Student: The target is a winged helix DNA-binding domain-containing protein from Actinomycetes: MSVTEPTADALPQLEQLLLDPTRLTIVSLVSATNWCEFAFVRANAQLSDSALSKQLTTLGGAGLVEIRKGYVGRRPRTWVRATPAGRERLRTHLAGLQQIADRAQQAAAGLPDDDTDPGTGTSAS

The starting nanobody, numbered sequentially along its chain, is: QVQLVESGGGVVQPGRSLRLSCAASGSISNIVLMGWYRQAPGKQRELVASITMGNSYTNYADSVKGRFTISRDNSKNTMYLQMNSLKPEDTAVYYCYALQLTRTVSGFRLAYIYWGQGTQVTVSS

The predicted pose of the binder on its target:
């Protein structure tokens, strides 16, 4: 019987890249639909062209998004989508954060009162 | 709506320490993650450190690991970044952020990201 191995179930794995709110915003936006135009993502993430391009390169290199370039008529266009793995990794990341928060809330709710009377006025706050 | 106010920035010599604070107020229920970013002139924003509720998970950028310590005081709704052994490359505007999750009636999780206004840290001889 293994009584000393609780750690594998204690902390969910989180995505280090998605601890960046800008990257979290981008992946969340593109996970809501199939293909998103670059301009739509840029406007909703409130980034410059160069800033978004750098973020998409990072996210693409990590396998979270896929970038496609092509044309509408004769105008070049860029589209972005979350990969299937990216959508699942986002979901798992957010669930992990919530699970950690729930554990912290449960621990606080389970703390015993120590019978210290807060109304005596002897405790400094 | 969550308001985040940073303080504690300043100008220090290399090798010295600073402690940044980020006070959270407003509708702060179910904040699941807080963290620090920094942005140096001409560089992209980068995650510095993050902390989950209950202080059960911390994460650090490699460039600050061992030198910086993130912590949170639940009673004051305040997050801290202790920055030791500061180097010129740590010079940046430091921003705090908070991630709040909620669920819609249909069970989707919505992620809200809040940012502070930033505090300048300058490390120079």
């Amino acid at each position: 019987m293994s009584v000393t191995e609780p750690t594998a179930d204690a902390l969910p794995q989180l995505e280090q890249l998605l601890l960046d709110p800008t990257r979290l915003t981008i992946v969340s936006l593109v996970s809501a639909t199939n293909w998103c135009e670059f301009a739509f993502v840029r406007a909703n993430a409130q980034l410059s062209d160069s800033a978004l391009s750098k973020q998409l390169t990072t996210l693409g290199g990590a396998g979270l998004v896929e970038i496609r370039k092509g044309y509408v008529g004769r105008r070049p266009r860029t589209w972005v989508r979350a990969t299937p793995a990216g959508r699942e990794r986002l979901r798992t990341h957010l669930a992990g954060l919530q699970q950690i928060a729930d554990r912290a809330q449960q621990a606080a709710a389970g703390l015993p009162d120590d019978d210290t009377d807060p109304g005596t006025g002897t405790s400094a706050s | 709506q969550v308001q985040l106010v940073e303080s504690g920035g300043g100008v220090v010599q290399p090798g010295r320490s600073l402690r940044l604070s980020c006070a959270a107020s407003g509708s702060i229920s179910n904040i699941v993650l807080m963290g620090w970013y920094r942005q140096a002139p001409g560089k992209q924003r980068e995650l510095v450190a993050s902390i989950t509720m209950g202080n059960s998970y911390t994460n650090y950028a490699d460039s600050v690991k061992g030198r910086f310590t993130i912590s949170r005081d639940n009673s004051k709704n305040t997050m801290y970044l202790q920055m030791n052994s500061l180097k010129p490359e740590d010079t940046a505007v430091y921003y705090c952020y908070a991630l709040q999750l909620t669920r819609t009636v249909s069970g989707f999780r919505l992620a809200y990201i809040y940012w502070g206004q930033g505090t300048q840290v300058t490390v120079s001889s």

Tutor: All the structures and outcomes here are model predictions, and none is an experimental measurement.

Student: Judge the L101S mutant: does predicted binding drop?

Tutor: Yes, it drops. The binder's Leu101, in CDR3, rests against target Leu94, whereas serine only grazes Leu94 and Gln98. Target Gln98 also trades its hydrogen bond with binder Asn30 for one with Arg109, and gains contact with binder Val32. A small polar side chain probably leaves the greasy Leu94 poorly covered.

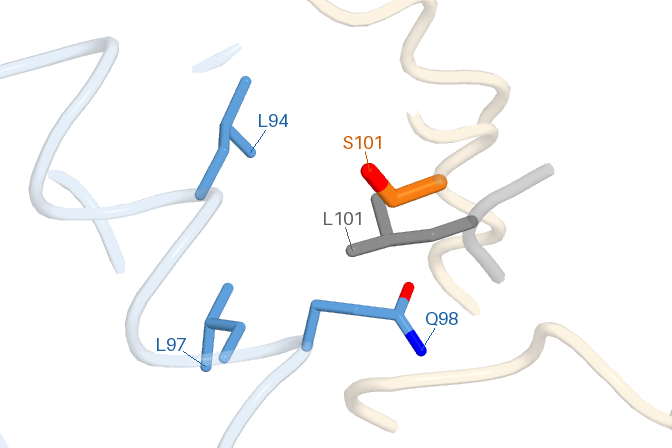
L101S beside target Leu94, Leu97 and Gln98, with the old side chain gray, the new one orange and target residues blue. Each close-up shows one of several predicted models, with close polar atoms joined by dashes; only those that persist from model to model count as bonds in the text.

Student: Would you expect N59H+L101N to help the binder engage the target?

Tutor: No, it should hinder engagement. In CDR2, His59 touches target Leu19 just as asparagine does. Binder Asn101 replaces nonpolar packing with hydrogen bonds to target Gln98 and the Leu94 backbone. Either mutation could be responsible, but both polar replacements at 101 appear in poorer mutants, suggesting that hydrogen bonds don't substitute for packing there.

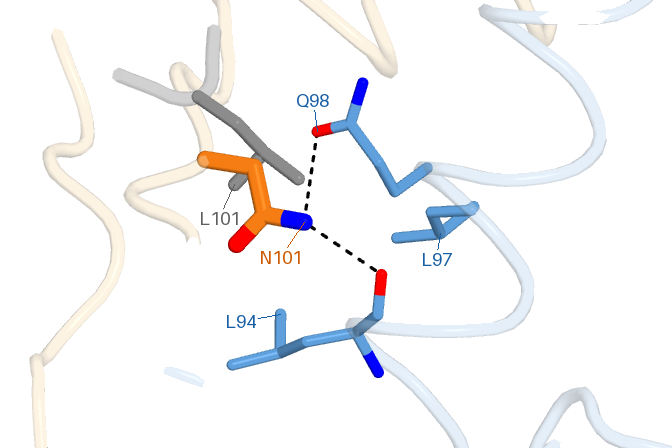
L101N near target Leu94, Leu97 and Gln98.

Student: Is N30S+L99V predicted to bind better or worse than the best design so far?

Tutor: Better, and both mutations carry forward. In CDR1, Ser30 gives up asparagine's hydrogen bond to target Gln98, while binder Val32 gains contact with that residue. In CDR3, Val99 keeps leucine's contact with target Leu24. The shorter side chain may fit more comfortably, but the mutations come together, so neither can take the credit.

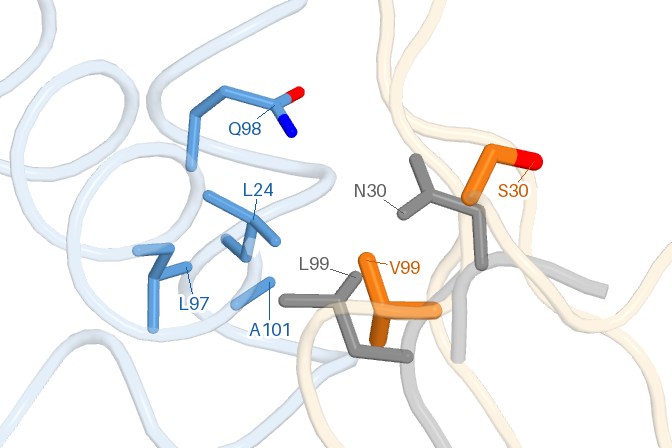
L99V and N30S with target Leu24, Leu97, Gln98 and Ala101.

Student: Is N59A+R109T something I'd regret ordering, binding-wise?

Tutor: Not really; predicted binding is about the same, so the design stays as it is. Binder Ala59 still touches target Leu19 but loses the hydrogen bond Asn59 makes to Gln16 in this design. In CDR3, Thr109 keeps arginine's contact with target Leu94 and loses Ala95. Binder Gln44 gains a hydrogen bond to target Ser48. The lost contacts seem either minor or compensated.

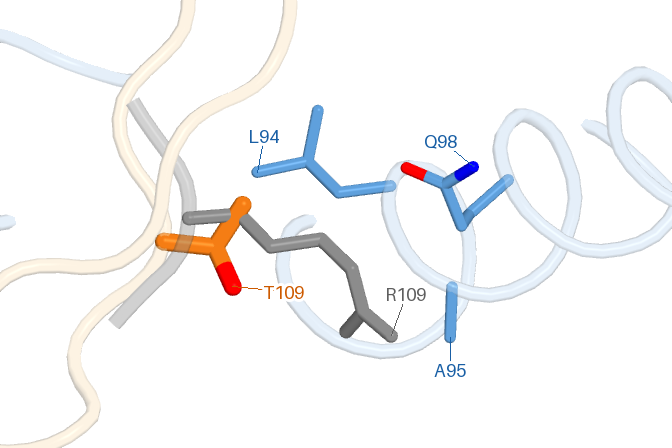
R109T near target Leu94, Ala95 and Gln98.

Student: Label A111P as a gain, a loss or neutral.

Tutor: A predicted gain, and it carries forward. Ala111 in CDR3 touches target Leu24, and proline extends that contact to Ser28. Binder Ser56 also meets target Leu11, although Arg109 loses its hold on target Leu94 and Ala95. Proline's ring adds nonpolar surface and restricts the backbone, so it may both fill space and steady the loop.

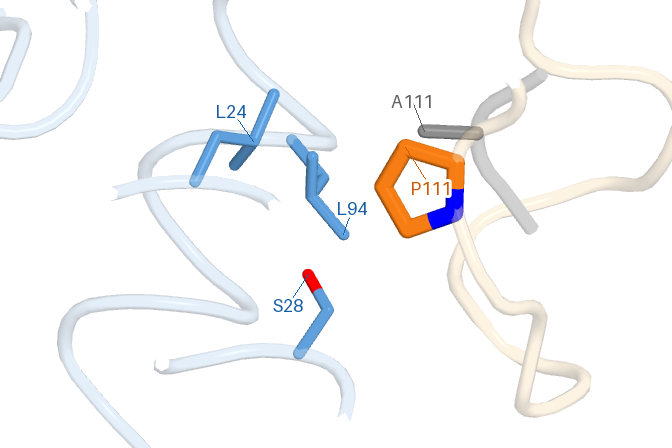
A111P with target Leu24, Ser28 and Leu94.

Student: What is the expected binding outcome of I113V?

Tutor: Probably unchanged binding, so Ile113 stays. This CDR3 residue lies against target Pro21, and valine does too. Both are branched and nonpolar, and isoleucine's extra carbon seems to add little.

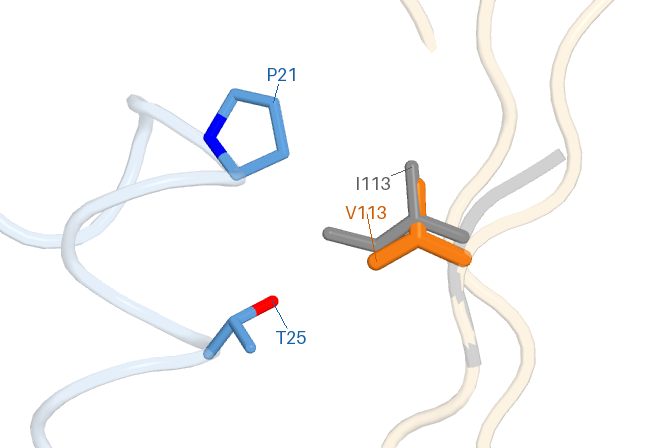
I113V beside target Pro21 and Thr25.

Student: Judge F108M: does binding drop in the prediction?

Tutor: No, it holds steady, and the mutation isn't kept. Neither phenylalanine nor methionine at this CDR3 position makes lasting contact with the target, which probably explains the indifference.

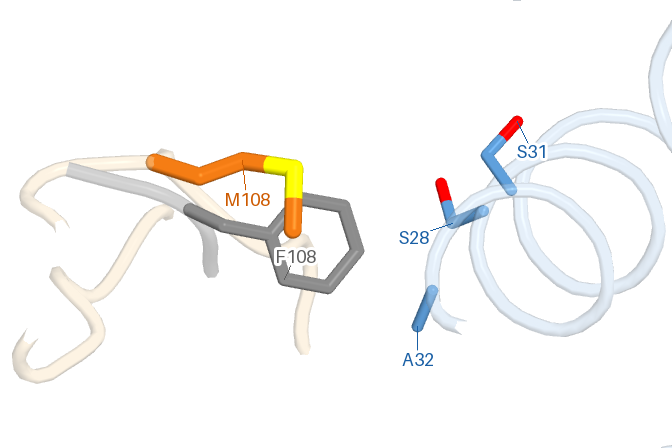
F108M near target Ser28, Ser31 and Ala32.

Student: Would you expect V32M+L33I to help?

Tutor: No, it should hinder engagement severely. In CDR1, Val32 sits against target Leu97, Gln98 and Ala101, and methionine loses the Gln98 contact. Binder Leu33 rests on target Leu19, which isoleucine hardly reaches. A new contact between binder Phe108 and target Arg87 doesn't rescue the mutant. Both replacements are nonpolar, so shape is the likely problem, though I can't say at which position.

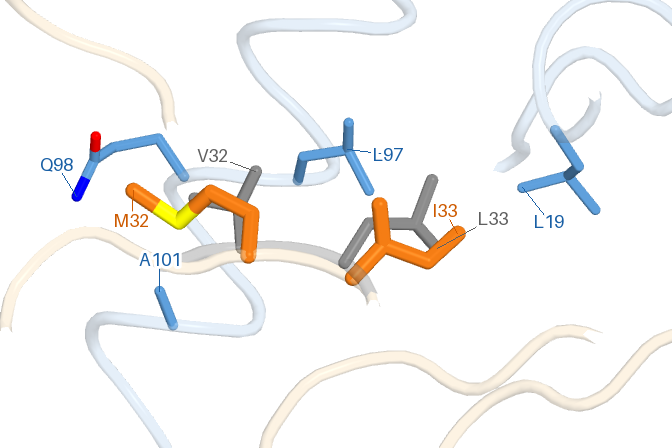
V32M and L33I with target Leu19, Leu97, Gln98 and Ala101.

Student: Should S56E+F108I bind better or worse than the best design so far?

Tutor: Neither; the prediction is about the same, and neither mutation is kept. In CDR2, Glu56 touches target Leu11 as serine does. Binder Ile108 reaches target Ala32, where phenylalanine has no stable partner. These look like peripheral positions, where a charge or a small extra contact matters little.

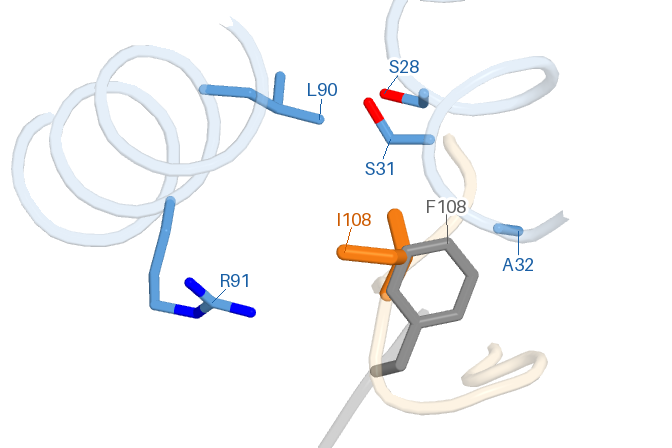
F108I near target Ser28, Ser31, Ala32, Leu90 and Arg91.

Student: Would I regret ordering S30N+L101I?

Tutor: No, it improves predicted binding and becomes the best design so far. Binder Asn30 restores the hydrogen bond to target Gln98, and Ile101 keeps leucine's packing against target Leu94. Binder Thr52 now meets target Ile100, and Arg109 regains target Leu94 and Ala95. Isoleucine preserves the nonpolar character that position 101 seems to need, but its contribution can't be separated from the asparagine's.

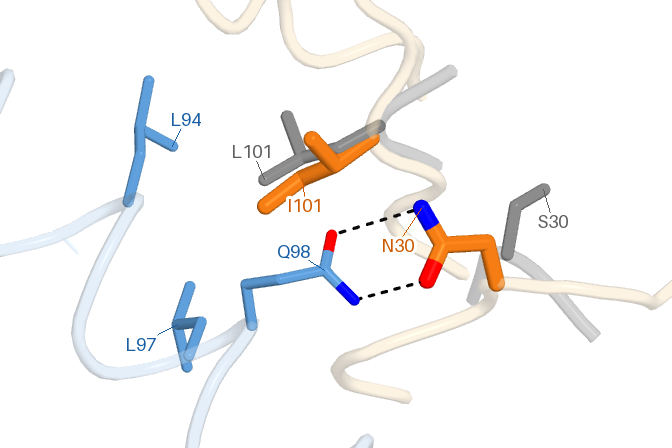
L101I and S30N with target Leu94, Leu97 and Gln98.

Student: Is V99T+I113E a gain, a loss or neutral?

Tutor: A large predicted loss. Binder Val99 packs against target Leu24, while the similarly shaped but polar threonine only brushes Leu24 and Pro21. Binder Glu113 still touches target Pro21, but brings a charge to a nonpolar contact. Binder Asn30, Tyr37 and Thr52 also lose contacts with target Gln98, Asp20 and Ile100, respectively. This patch probably resents polar groups, though either mutation could dominate.

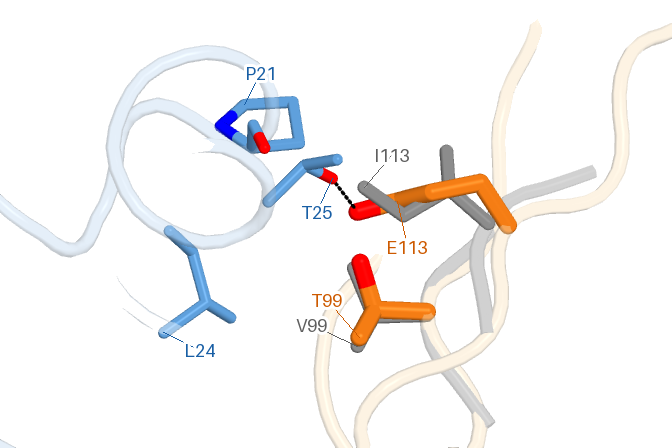
I113E and V99T with target Pro21, Leu24 and Thr25.

Student: What outcome is expected for P111W+I113N?

Tutor: Probably greatly diminished binding. Binder Trp111 keeps proline's contacts with target Leu24 and Leu94 but loses Ser28. Binder Asn113 leaves target Pro21 and only skims Thr25. The whole binder shifts, gaining hydrogen bonds to the target backbone at Leu19 and Thr22 while losing contacts at Gln98, Asp20 and Ala51. Tryptophan's bulk, asparagine's polarity or both may unseat it.

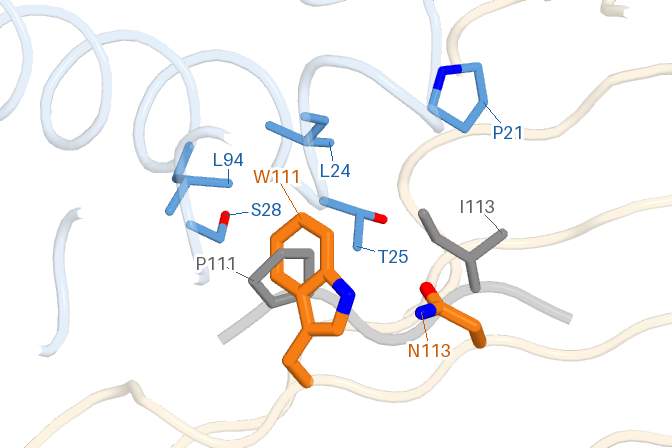
P111W and I113N with target Pro21, Leu24, Thr25, Ser28 and Leu94.

Student: Judge S56V: does modelled binding drop?

Tutor: No, it holds steady, so Ser56 stays. Valine keeps the contact with target Leu11 and adds Ile100. Meanwhile binder Thr52 loses that same Ile100, and binder Asn30 loses its hydrogen bond to target Gln98. The gains and losses may simply cancel.

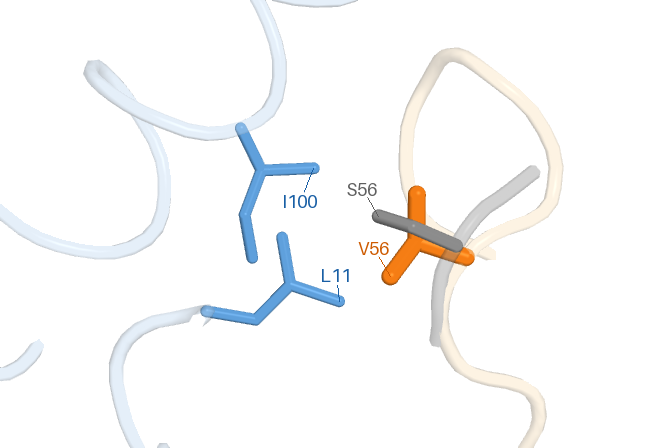
S56V beside target Leu11 and Ile100.

Student: Would you expect T52W+R109W to help engagement?

Tutor: No, it should hinder engagement badly. Thr52 in CDR2 normally touches target Ile100, and binder Arg109 lies against target Leu94 and Ala95. With both tryptophans, the model can't place the binder reliably, so there are no new contacts to interpret. Crowding is plausible, but it remains a guess.

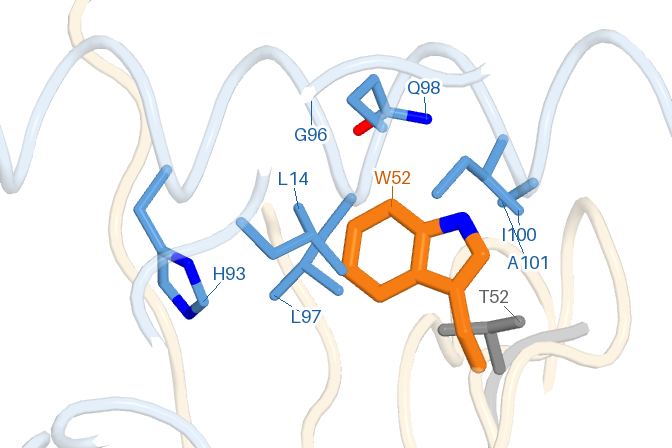
T52W, laid onto the earlier design's pose, near target Leu97, Ile100 and Ala101.

Student: On the current design, is I113V predicted to bind better or worse?

Tutor: Neither, it's about the same, and isoleucine stays. Binder Val113 again preserves the contact with target Pro21, so the tolerance persists with Asn30 and Ile101 in the binder.

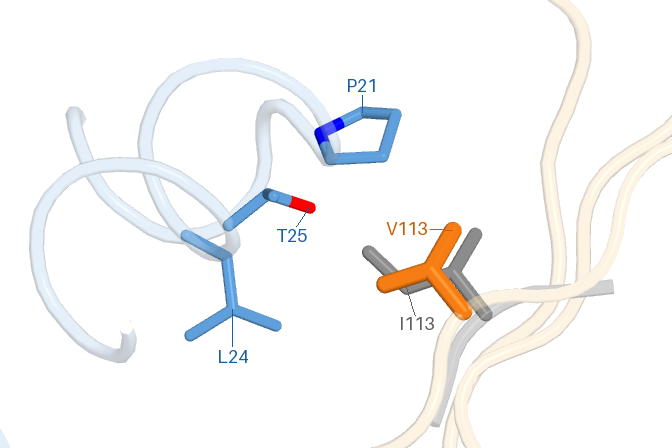
I113V with target Pro21, Leu24 and Thr25.

Student: Is N55A+I113V something I'd regret ordering?

Tutor: Not really; predicted binding is unchanged, and the pair isn't adopted. Position 55 in CDR2 has no persistent target partner as asparagine or alanine, and binder Val113 still covers target Pro21. Neither mutation seems to remove anything the interface uses.

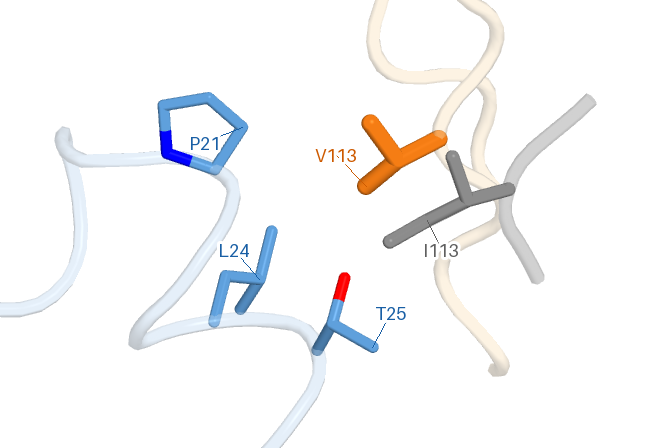
I113V near target Pro21, Leu24 and Thr25.

Student: How would you label L33A+I113V: gain, loss or neutral?

Tutor: Neutral in the prediction, so the design stays. Binder Val113 keeps target Pro21, but Ala33 loses leucine's contact with target Leu19, and binder Thr52 loses target Ile100. Leu33 therefore looks dispensable. That points toward methionine as the trouble in V32M+L33I, although isoleucine's branching could do harm that alanine doesn't.

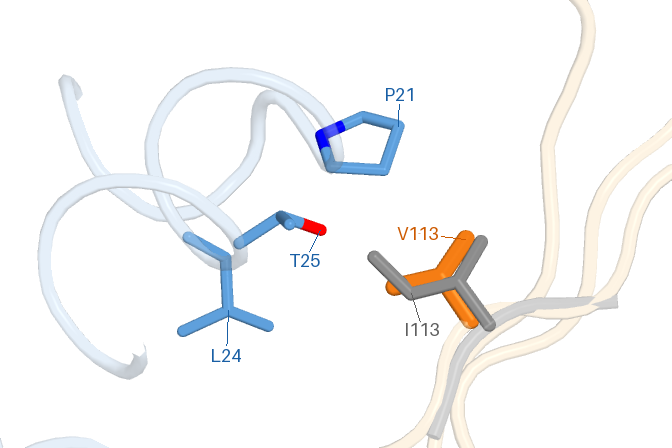
I113V alongside target Pro21, Leu24 and Thr25.

Student: What is the expected outcome of G54L+N59Y?

Tutor: Probably diminished binding, so neither is kept. Gly54 in CDR2 scarcely meets target Ala104, whereas leucine packs against Ile100, Arg103 and Ala104. Binder Tyr59 keeps target Leu19 but loses the hydrogen bond to Gln16. N59A+R109T loses that bond without a net cost, so the contacts don't explain this drop well. Losing glycine's flexibility or adding bulk at either site may matter.

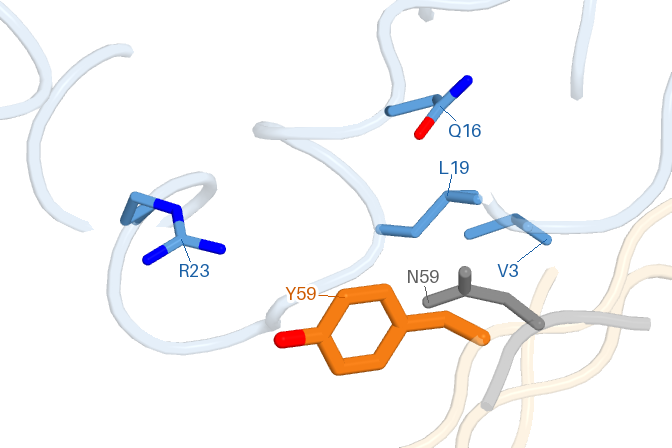
N59Y with target Val3, Gln16, Leu19 and Arg23.

Student: Which design is best overall?

Tutor: The one carrying L99V+L101I+A111P, with Asn30 back as it starts. It is predicted to bind far better than the starting nanobody, and its modelled interface is confident: QVQLVESGGGVVQPGRSLRLSCAASGSISNIVLMGWYRQAPGKQRELVASITMGNSYTNYADSVKGRFTISRDNSKNTMYLQMNSLKPEDTAVYYCYAVQITRTVSGFRLPYIYWGQGTQVTVSS

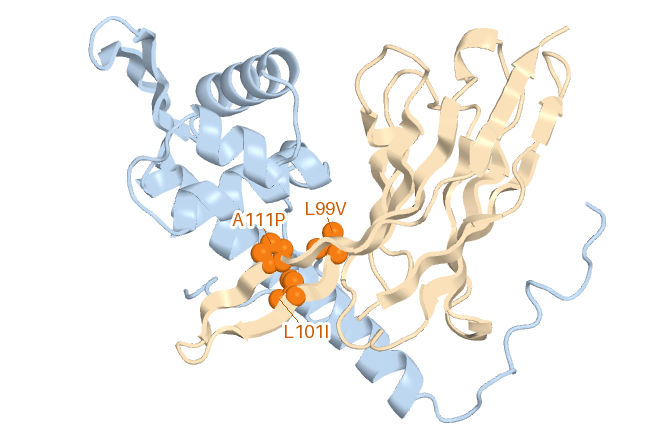
The final complex, with the target pale blue, the binder pale orange and side chains that differ from the start as orange spheres.

Student: So what does this target want from a binder?

Tutor: The predictions favor compact nonpolar CDR3 side chains against the target's helices: Val99 on Leu24, Ile101 on Leu94, Pro111 across Leu24, Ser28 and Leu94, and isoleucine or valine at 113 on Pro21. Among the mutations kept, only A111P shows its benefit alone. They also favor keeping binder Val32 against target Leu97 and Ala101.

Around this core, binder Tyr37 hydrogen-bonds to target Asp20 and Thr22, Tyr97 to the target's Leu19 backbone, and Tyr57 to target Gln16. No mutant alters these tyrosines, so their importance is inferred from contacts. Binder Asn30's bond to target Gln98 may help but seems optional, and binder positions 55, 56 and 108 tolerate the replacements tried.

The predictions disfavor polar residues at binder positions 99, 101 and 113, and added bulk at 32, 52, 54, 59, 109 or 111. Apart from L101S, those warnings come from paired mutations, so the blame at any one position is uncertain. Overall, the predictions favor a snug nonpolar fit over larger side chains or extra hydrogen bonds.